Tuning a nanobody against a bacterial antitoxin domain

The target is a bacterial protein containing an antitoxin Xre/MbcA/ParS-like toxin-binding domain, and the sequence used here may be just one domain of it.

Target sequence: MNLEQCYSSDEVWKYFVKIAKHEIASAAFNTNKSILDKLKRKLKKHNDIAYVAYYLLYNDSINWIERRIPALDNLMPIECLASEELTNRLREVLLRTPL

The binder starts as this 126-residue nanobody: QVQLVESGGGLVQAGGSLRLSCAASGLTDSTRPMAWFRRAPGKEREFVAAIRLRVGATYYADSVKGRFTISRDHAKNTVSLQMNSLRPEDTAVYYCAATSALFLPSVLNPENIDYWGQGTRVTVSA

The two are predicted to dock like this:
Amino acid sequence: MNLEQCYSSDEVWKYFVKIAKHEIASAAFNTNKSILDKLKRKLKKHNDIAYVAYYLLYNDSINWIERRIPALDNLMPIECLASEELTNRLREVLLRTPL
Amino acid sequence: QVQLVESGGGLVQAGGSLRLSCAASGLTDSTRPMAWFRRAPGKEREFVAAIRLRVGATYYADSVKGRFTISRDHAKNTVSLQMNSLRPEDTAVYYCAATSALFLPSVLNPENIDYWGQGTRVTVSA
Repeated sequence: MNLEQCYSSDEVWKYFVKIAKHEIASAAFNTNKSILDKLKRKLKKHNDIAYVAYYLLYNDSINWIERRIPALDNLMPIECLASEELTNRLREVLLRTPL
Repeated sequence: QVQLVESGGGLVQAGGSLRLSCAASGLTDSTRPMAWFRRAPGKEREFVAAIRLRVGATYYADSVKGRFTISRDHAKNTVSLQMNSLRPEDTAVYYCAATSALFLPSVLNPENIDYWGQGTRVTVSA
């Protein structure tokens, strides 16, 4: 079963985005604002993915979005933004990423 | 069986430094967050610092930001707390803590902690 067939839903994704944004906004969380801002710029309109990727992968997230990922059939995360189907595939990879 | 063993506490003068270590055994998933909490005399446990071991993300209580640094050593399965510019109000028993939860943004809340060390005493004299 490929990841497109397993996408959890927009509702699940939006809930996880809320968690990630809340955690990053926490006073205790040590945010590298330079990396987060760069990540948001590279992901353009997909700030939701930027926050989730930063929350899950932290400072490596900026490198990860341009790395070829086996779970994405060796696409780079940033390439997945070309279509909604590939974007949902990327979202599911992130939802399955352990903390 | 998970065991957390703290070391490095002691008596130090204000302005001094100490480094605490926590040796973790029985944790089979290195992605789990680990934290330091402290309990001052007559007070409740309070969050000090946390680290998510997989990615190195760190959390600090406002009272220790810029003075304390939490770090990990993957090779030795240890988490350390470097405490600089110590103040008398840092006097407490410091506890290493770990959660069994796979994902939780709430390592800051002691009620979500599944494993506690026995604690190491830090006394900062004026």

The site on the target combines helix residues I19, E23 and Y55 to L57 with loop residues S26 to N30, Y58, P98 and L99. Numbering runs sequentially along each chain, without an antibody scheme. Nothing here is measured in a lab: the structures and all effects on binding are computed.

The nanobody initially meets the target through its CDR2 and CDR3 loops and a little framework. Each round mutates the working design, meaning the best one so far.

Should R54->S make binding worse, given that this CDR2 arginine rests against target L99? Yes, it is predicted to be far worse. The model cannot place the variant reliably, so there are no new contacts to read. Serine may simply be too short to reach the end of the target chain.

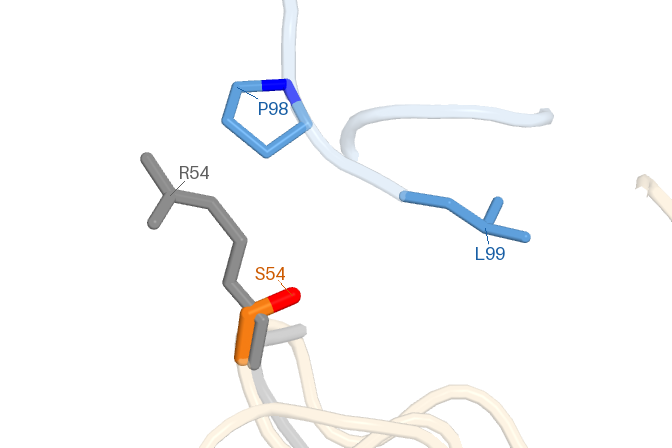
R54->S near target P98 and L99, with the old side chain in gray, the new one in orange and target residues in blue. These views use one predicted model apiece and draw its polar contacts as dashes; only those that persist from model to model count as bonds in the text.

Would R54->K, at that same contact with target L99, hurt how the binder sticks? Yes, it is predicted to hurt, though less than serine, and the pose is again uncertain. Lysine's length and positive charge may count for something, but arginine's broad, flat tip seems to matter too.

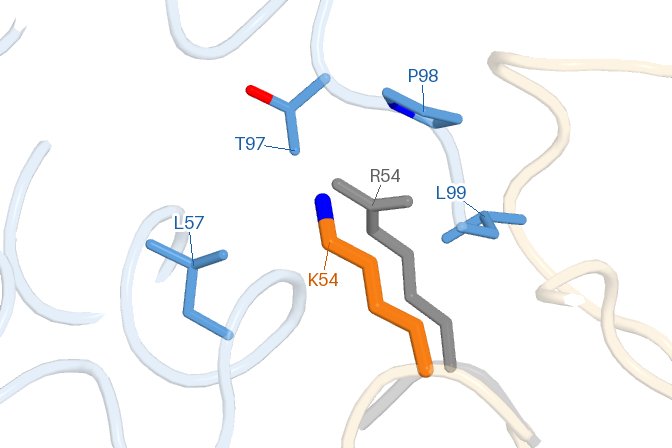
R54->K beside target L57, T97, P98 and L99.

How is binding affected by Y59->V, which replaces a CDR2 tyrosine that hydrogen-bonds to target E23 and lies against target A28 and F29? Very negatively, the model predicts. No dependable pose emerges. A small, branched valine probably cannot cover the surface that the ring does.

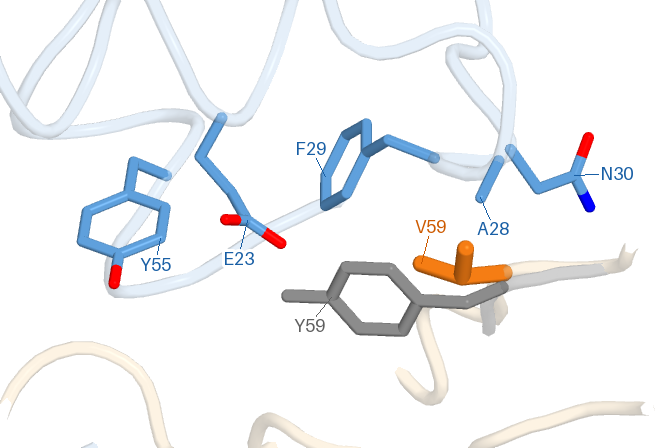
Y59->V laid onto the earlier design's pose, with target E23, A28, F29, N30 and Y55.

Also in CDR2, R52 hydrogen-bonds to the backbone of target Y55 and L56. Should the R52->T variant bind worse than the working design? Yes, far worse by prediction, and its placement is unclear. Threonine likely falls well short of the backbone oxygens that arginine reaches. The starting sequence remains the working design.

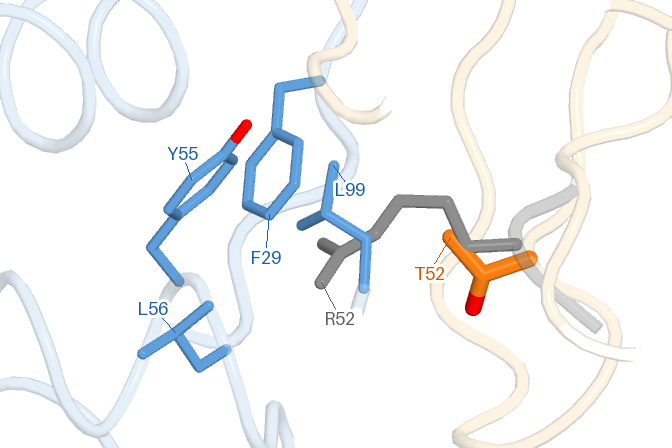
R52->T laid onto the earlier design's pose, with target F29, Y55, L56 and L99.

Over in CDR3, L104 only grazes target L99. Would L104->T hurt binding? No, it is predicted to help, and it joins the working design. The threonine forms a hydrogen bond with target E23, while binder L108 loses its contact with target A28. Trading an underused hydrophobic side chain for a hydroxyl next to a carboxylate is the likely benefit.

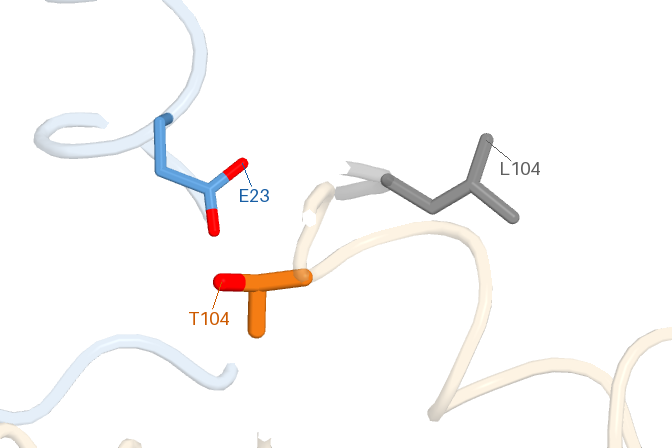
L104->T beside target E23, with the old binder laid onto the new pose.

What does P33->F/S106->E do to binding, when neither the CDR1 proline nor the CDR3 serine is in consistent contact with the target? The predicted effect is positive, and both mutations are carried forward.

Neither new residue makes a lasting contact either, but the interface shifts. Binder F103 now leans on target E23, the backbone of binder T104 hydrogen-bonds to that glutamate, and binder L108 returns to target A28. Binder Y59 and P105 lose their hold on target E23, including the tyrosine's hydrogen bond. The pair may work by repositioning CDR3, though neither mutation can be credited alone.

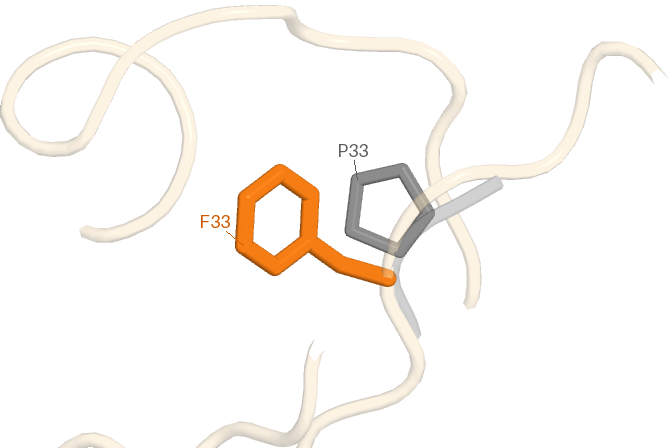
P33->F, with no target residue close enough to be drawn.

G56 in CDR2 just brushes target Y58, and L102 in CDR3 does the same to target Y55 and L99. Should G56->H/L102->I bind worse than the working design? Yes, it is expected to, so it is dropped. Histidine still hardly meets target Y58, isoleucine settles against target L99, and binder R54 gains a hydrogen bond to the backbone of target P98. These added contacts do not explain the decline.

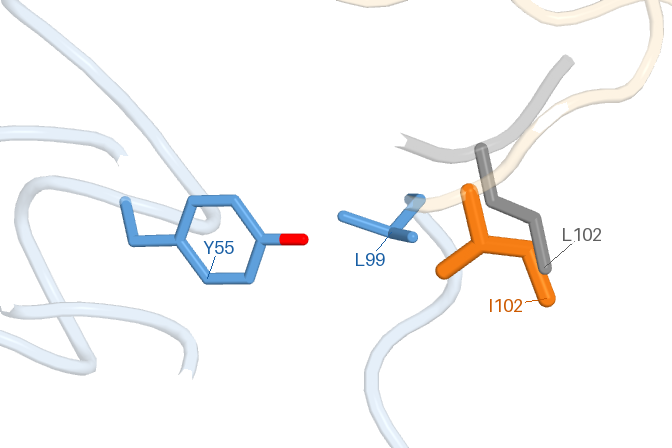
L102->I beside target Y55 and L99.

Would A57->G hurt, given that this CDR2 alanine sits against target Y58? Yes, it is predicted to hurt a great deal. Glycine scarcely reaches that tyrosine, and binder F103 loses contact with target E23. Alanine's methyl group probably provides a snug fit against the ring, and glycine may also loosen the loop.

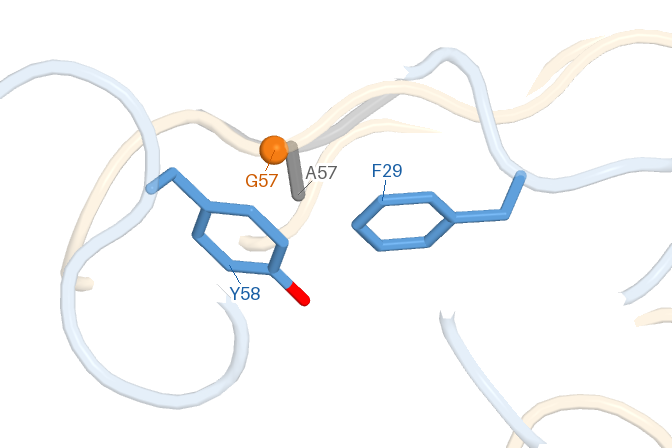
A57->G beside target F29 and Y58.

How is binding affected by L102->F, at the binder leucine that skims target Y55 and L99? It isn't, really, according to the model, so leucine stays. Phenylalanine presses against target L99, and binder Y59 regains its hydrogen bond and packing with target E23 as binder F103 lets go of it. The gains and the loss may roughly cancel.

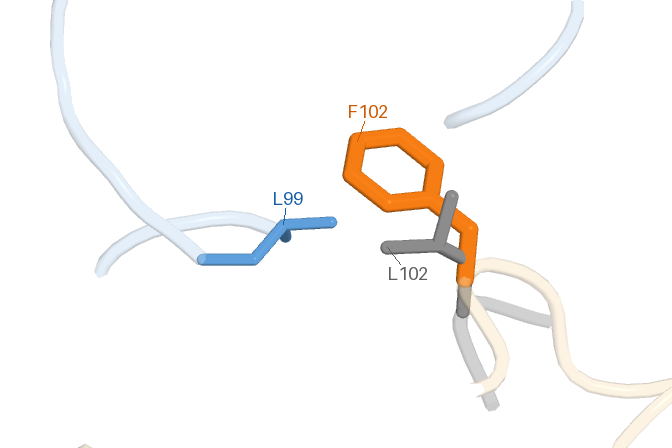
L102->F beside target L99.

Should Y59->H/L102->Q weaken binding, changing both the binder's ring on target A28 and F29 and its leucine near target Y55 and L99? Yes, the prediction is far worse, with no trustworthy pose. The earlier valine result makes the loss of tyrosine the main suspect, but glutamine's share cannot be separated out.

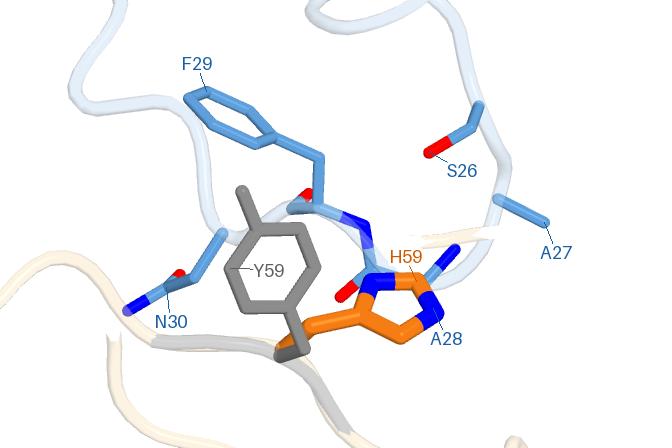
Y59->H laid onto the earlier design's pose, with target residues S26 to N30.

R32 in CDR1 makes only glancing contact with target L99. Would R32->W hurt how the binder sticks? Yes, it is predicted to. Tryptophan finds no stable partner on the target. Binder R52 picks up a hydrogen bond to the backbone of target L56, but target E23 loses both its packing with binder F103 and its bond to the backbone of binder T104. The bulky ring may be disturbing CDR3 indirectly.

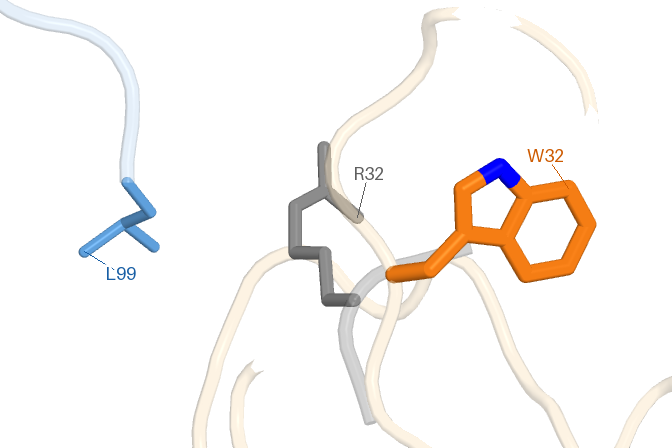
R32->W near target L99.

What happens to binding with Y59->I, where the binder's tyrosine covers target A28 and F29? It falls sharply in the prediction, and the model settles on no clear pose. Isoleucine is hydrophobic and larger than valine, so greasiness alone seems a poor substitute for the flat ring.

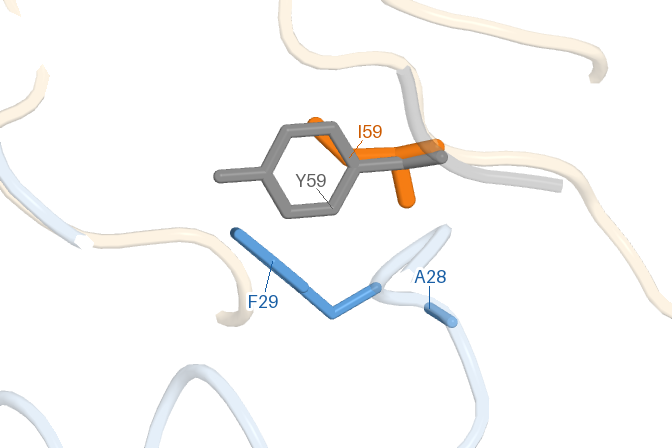
Y59->I beside target A28 and F29.

Binder V55 rests on target L57 and Y58, binder Y59 on target A28 and F29, and binder F103 on target I19 and E23. Should V55->Y/Y59->L/F103->R, spanning CDR2 and CDR3, bind worse than the working design? Yes, it is computed to be far worse, and cannot be placed with confidence. Losing the tyrosine at 59 could be enough, so this says little about the other two mutations.

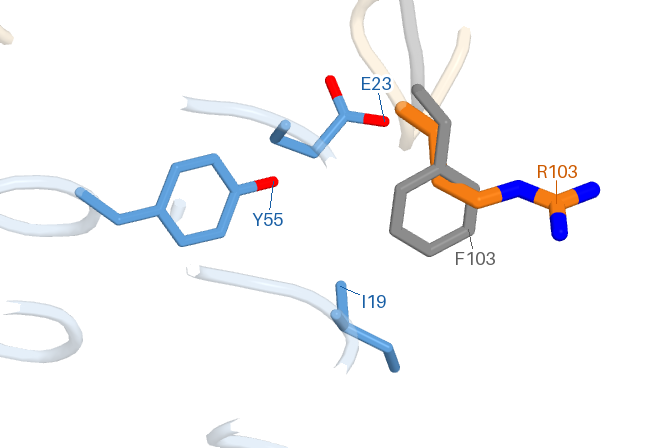
F103->R laid onto the earlier design's pose, with target I19, E23 and Y55.

Would P105->R hurt, now that this CDR3 proline only brushes target E23? No, it is expected to help, and the working design takes it on. The arginine has no persistent contact with the target, so contacts do not account for the gain. A positive charge in the glutamate's neighborhood, or a backbone freed from proline's constraint, might contribute.

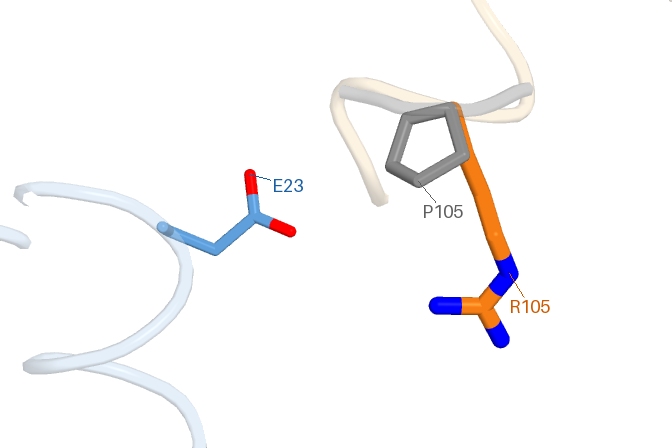
P105->R near target E23.

Binder T104 hydrogen-bonds to target E23 through both backbone and side chain, and touches target S26. How is binding affected by T104->Y? Negatively, in the model. Tyrosine lies against target A28 and binder R52 gains packing on target Y55, but both bonds to the glutamate vanish. The large ring probably cannot fit where threonine does.

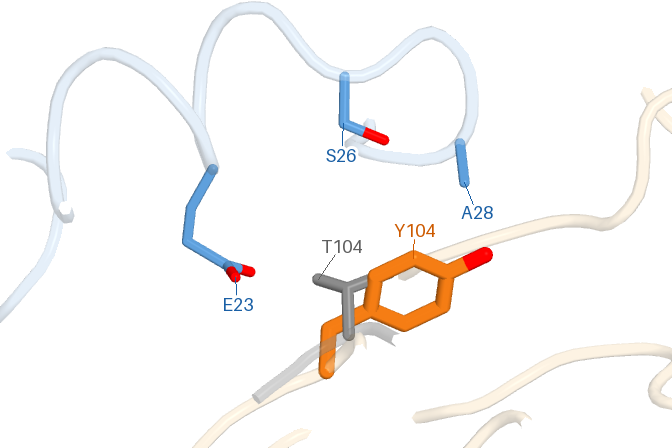
T104->Y beside target E23, S26 and A28.

Binder G56 is in faint contact with target Y58, as is binder L102 with target Y55 and L99, while N112 in CDR3 has no regular target partner. Should G56->D/L102->T/N112->G bind worse? No, it is predicted to bind better, and all three mutations are kept. The contacts are essentially unchanged and offer no explanation. Loop shape or surface polarity may be involved, but no single mutation can claim the gain.

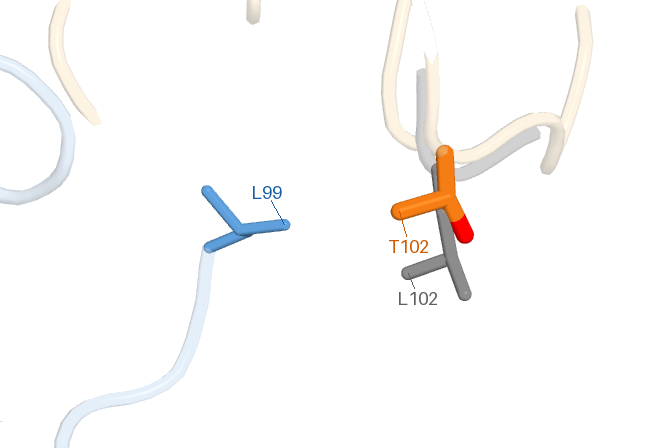
L102->T near target L99.

Would T104->I hurt, replacing the binder threonine whose backbone and side chain both bond to target E23? Yes, it is predicted to hurt, so threonine stays. Isoleucine keeps the backbone bond but cannot make the side-chain one, and binder L108 slips off target A28. Both residues branch close to the backbone, which points to the hydroxyl as the useful feature, although the extra bulk may matter too.

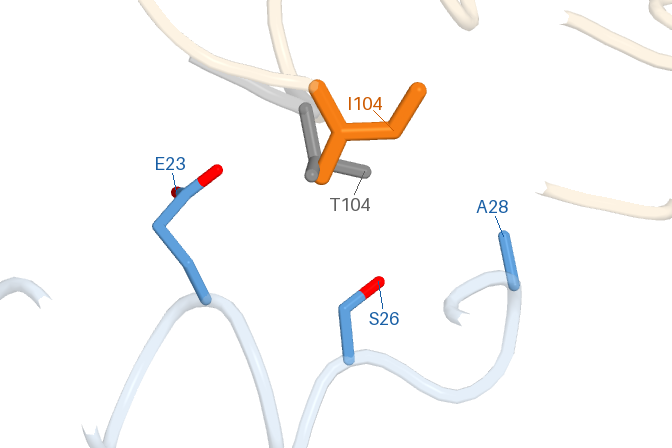
T104->I beside target E23, S26 and A28.

The best design overall carries P33->F/G56->D/L102->T/L104->T/P105->R/S106->E/N112->G. It is predicted to bind far better than the start, and its interface is modelled with confidence.

Final sequence: QVQLVESGGGLVQAGGSLRLSCAASGLTDSTRFMAWFRRAPGKEREFVAAIRLRVDATYYADSVKGRFTISRDHAKNTVSLQMNSLRPEDTAVYYCAATSATFTREVLNPEGIDYWGQGTRVTVSA

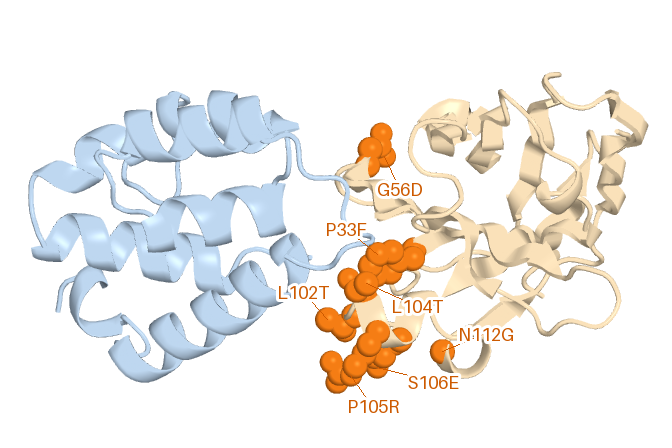
The final complex, with the target in pale blue, the binder in pale orange and side chains that differ from the start as orange spheres.

So what does this target want from a binder? The predictions favor keeping the CDR2 contacts intact: a long arginine at 52 to reach the backbone of target Y55, another at 54 against target P98 and L99, alanine at 57 against target Y58, and tyrosine at 59 over target A28 and F29. Binder V55 adds packing on target L57 and Y58, while binder T58 and Y60 pair backbone to backbone with target N30 and A28, though none of these three is tested alone.

In CDR3, the predictions favor a small hydrogen-bond donor, threonine, at 104 facing target E23, with binder F103 against target I19 and E23 and binder L108 against target A28. They disfavor shortening either CDR2 arginine, glycine at binder position 57, aliphatic residues at 59, larger hydrophobic ones at 104 and tryptophan at 32. The predicted gains come from positions that had little or no target contact when mutated, and extra packing on target L99 from binder position 102 brings no evident reward.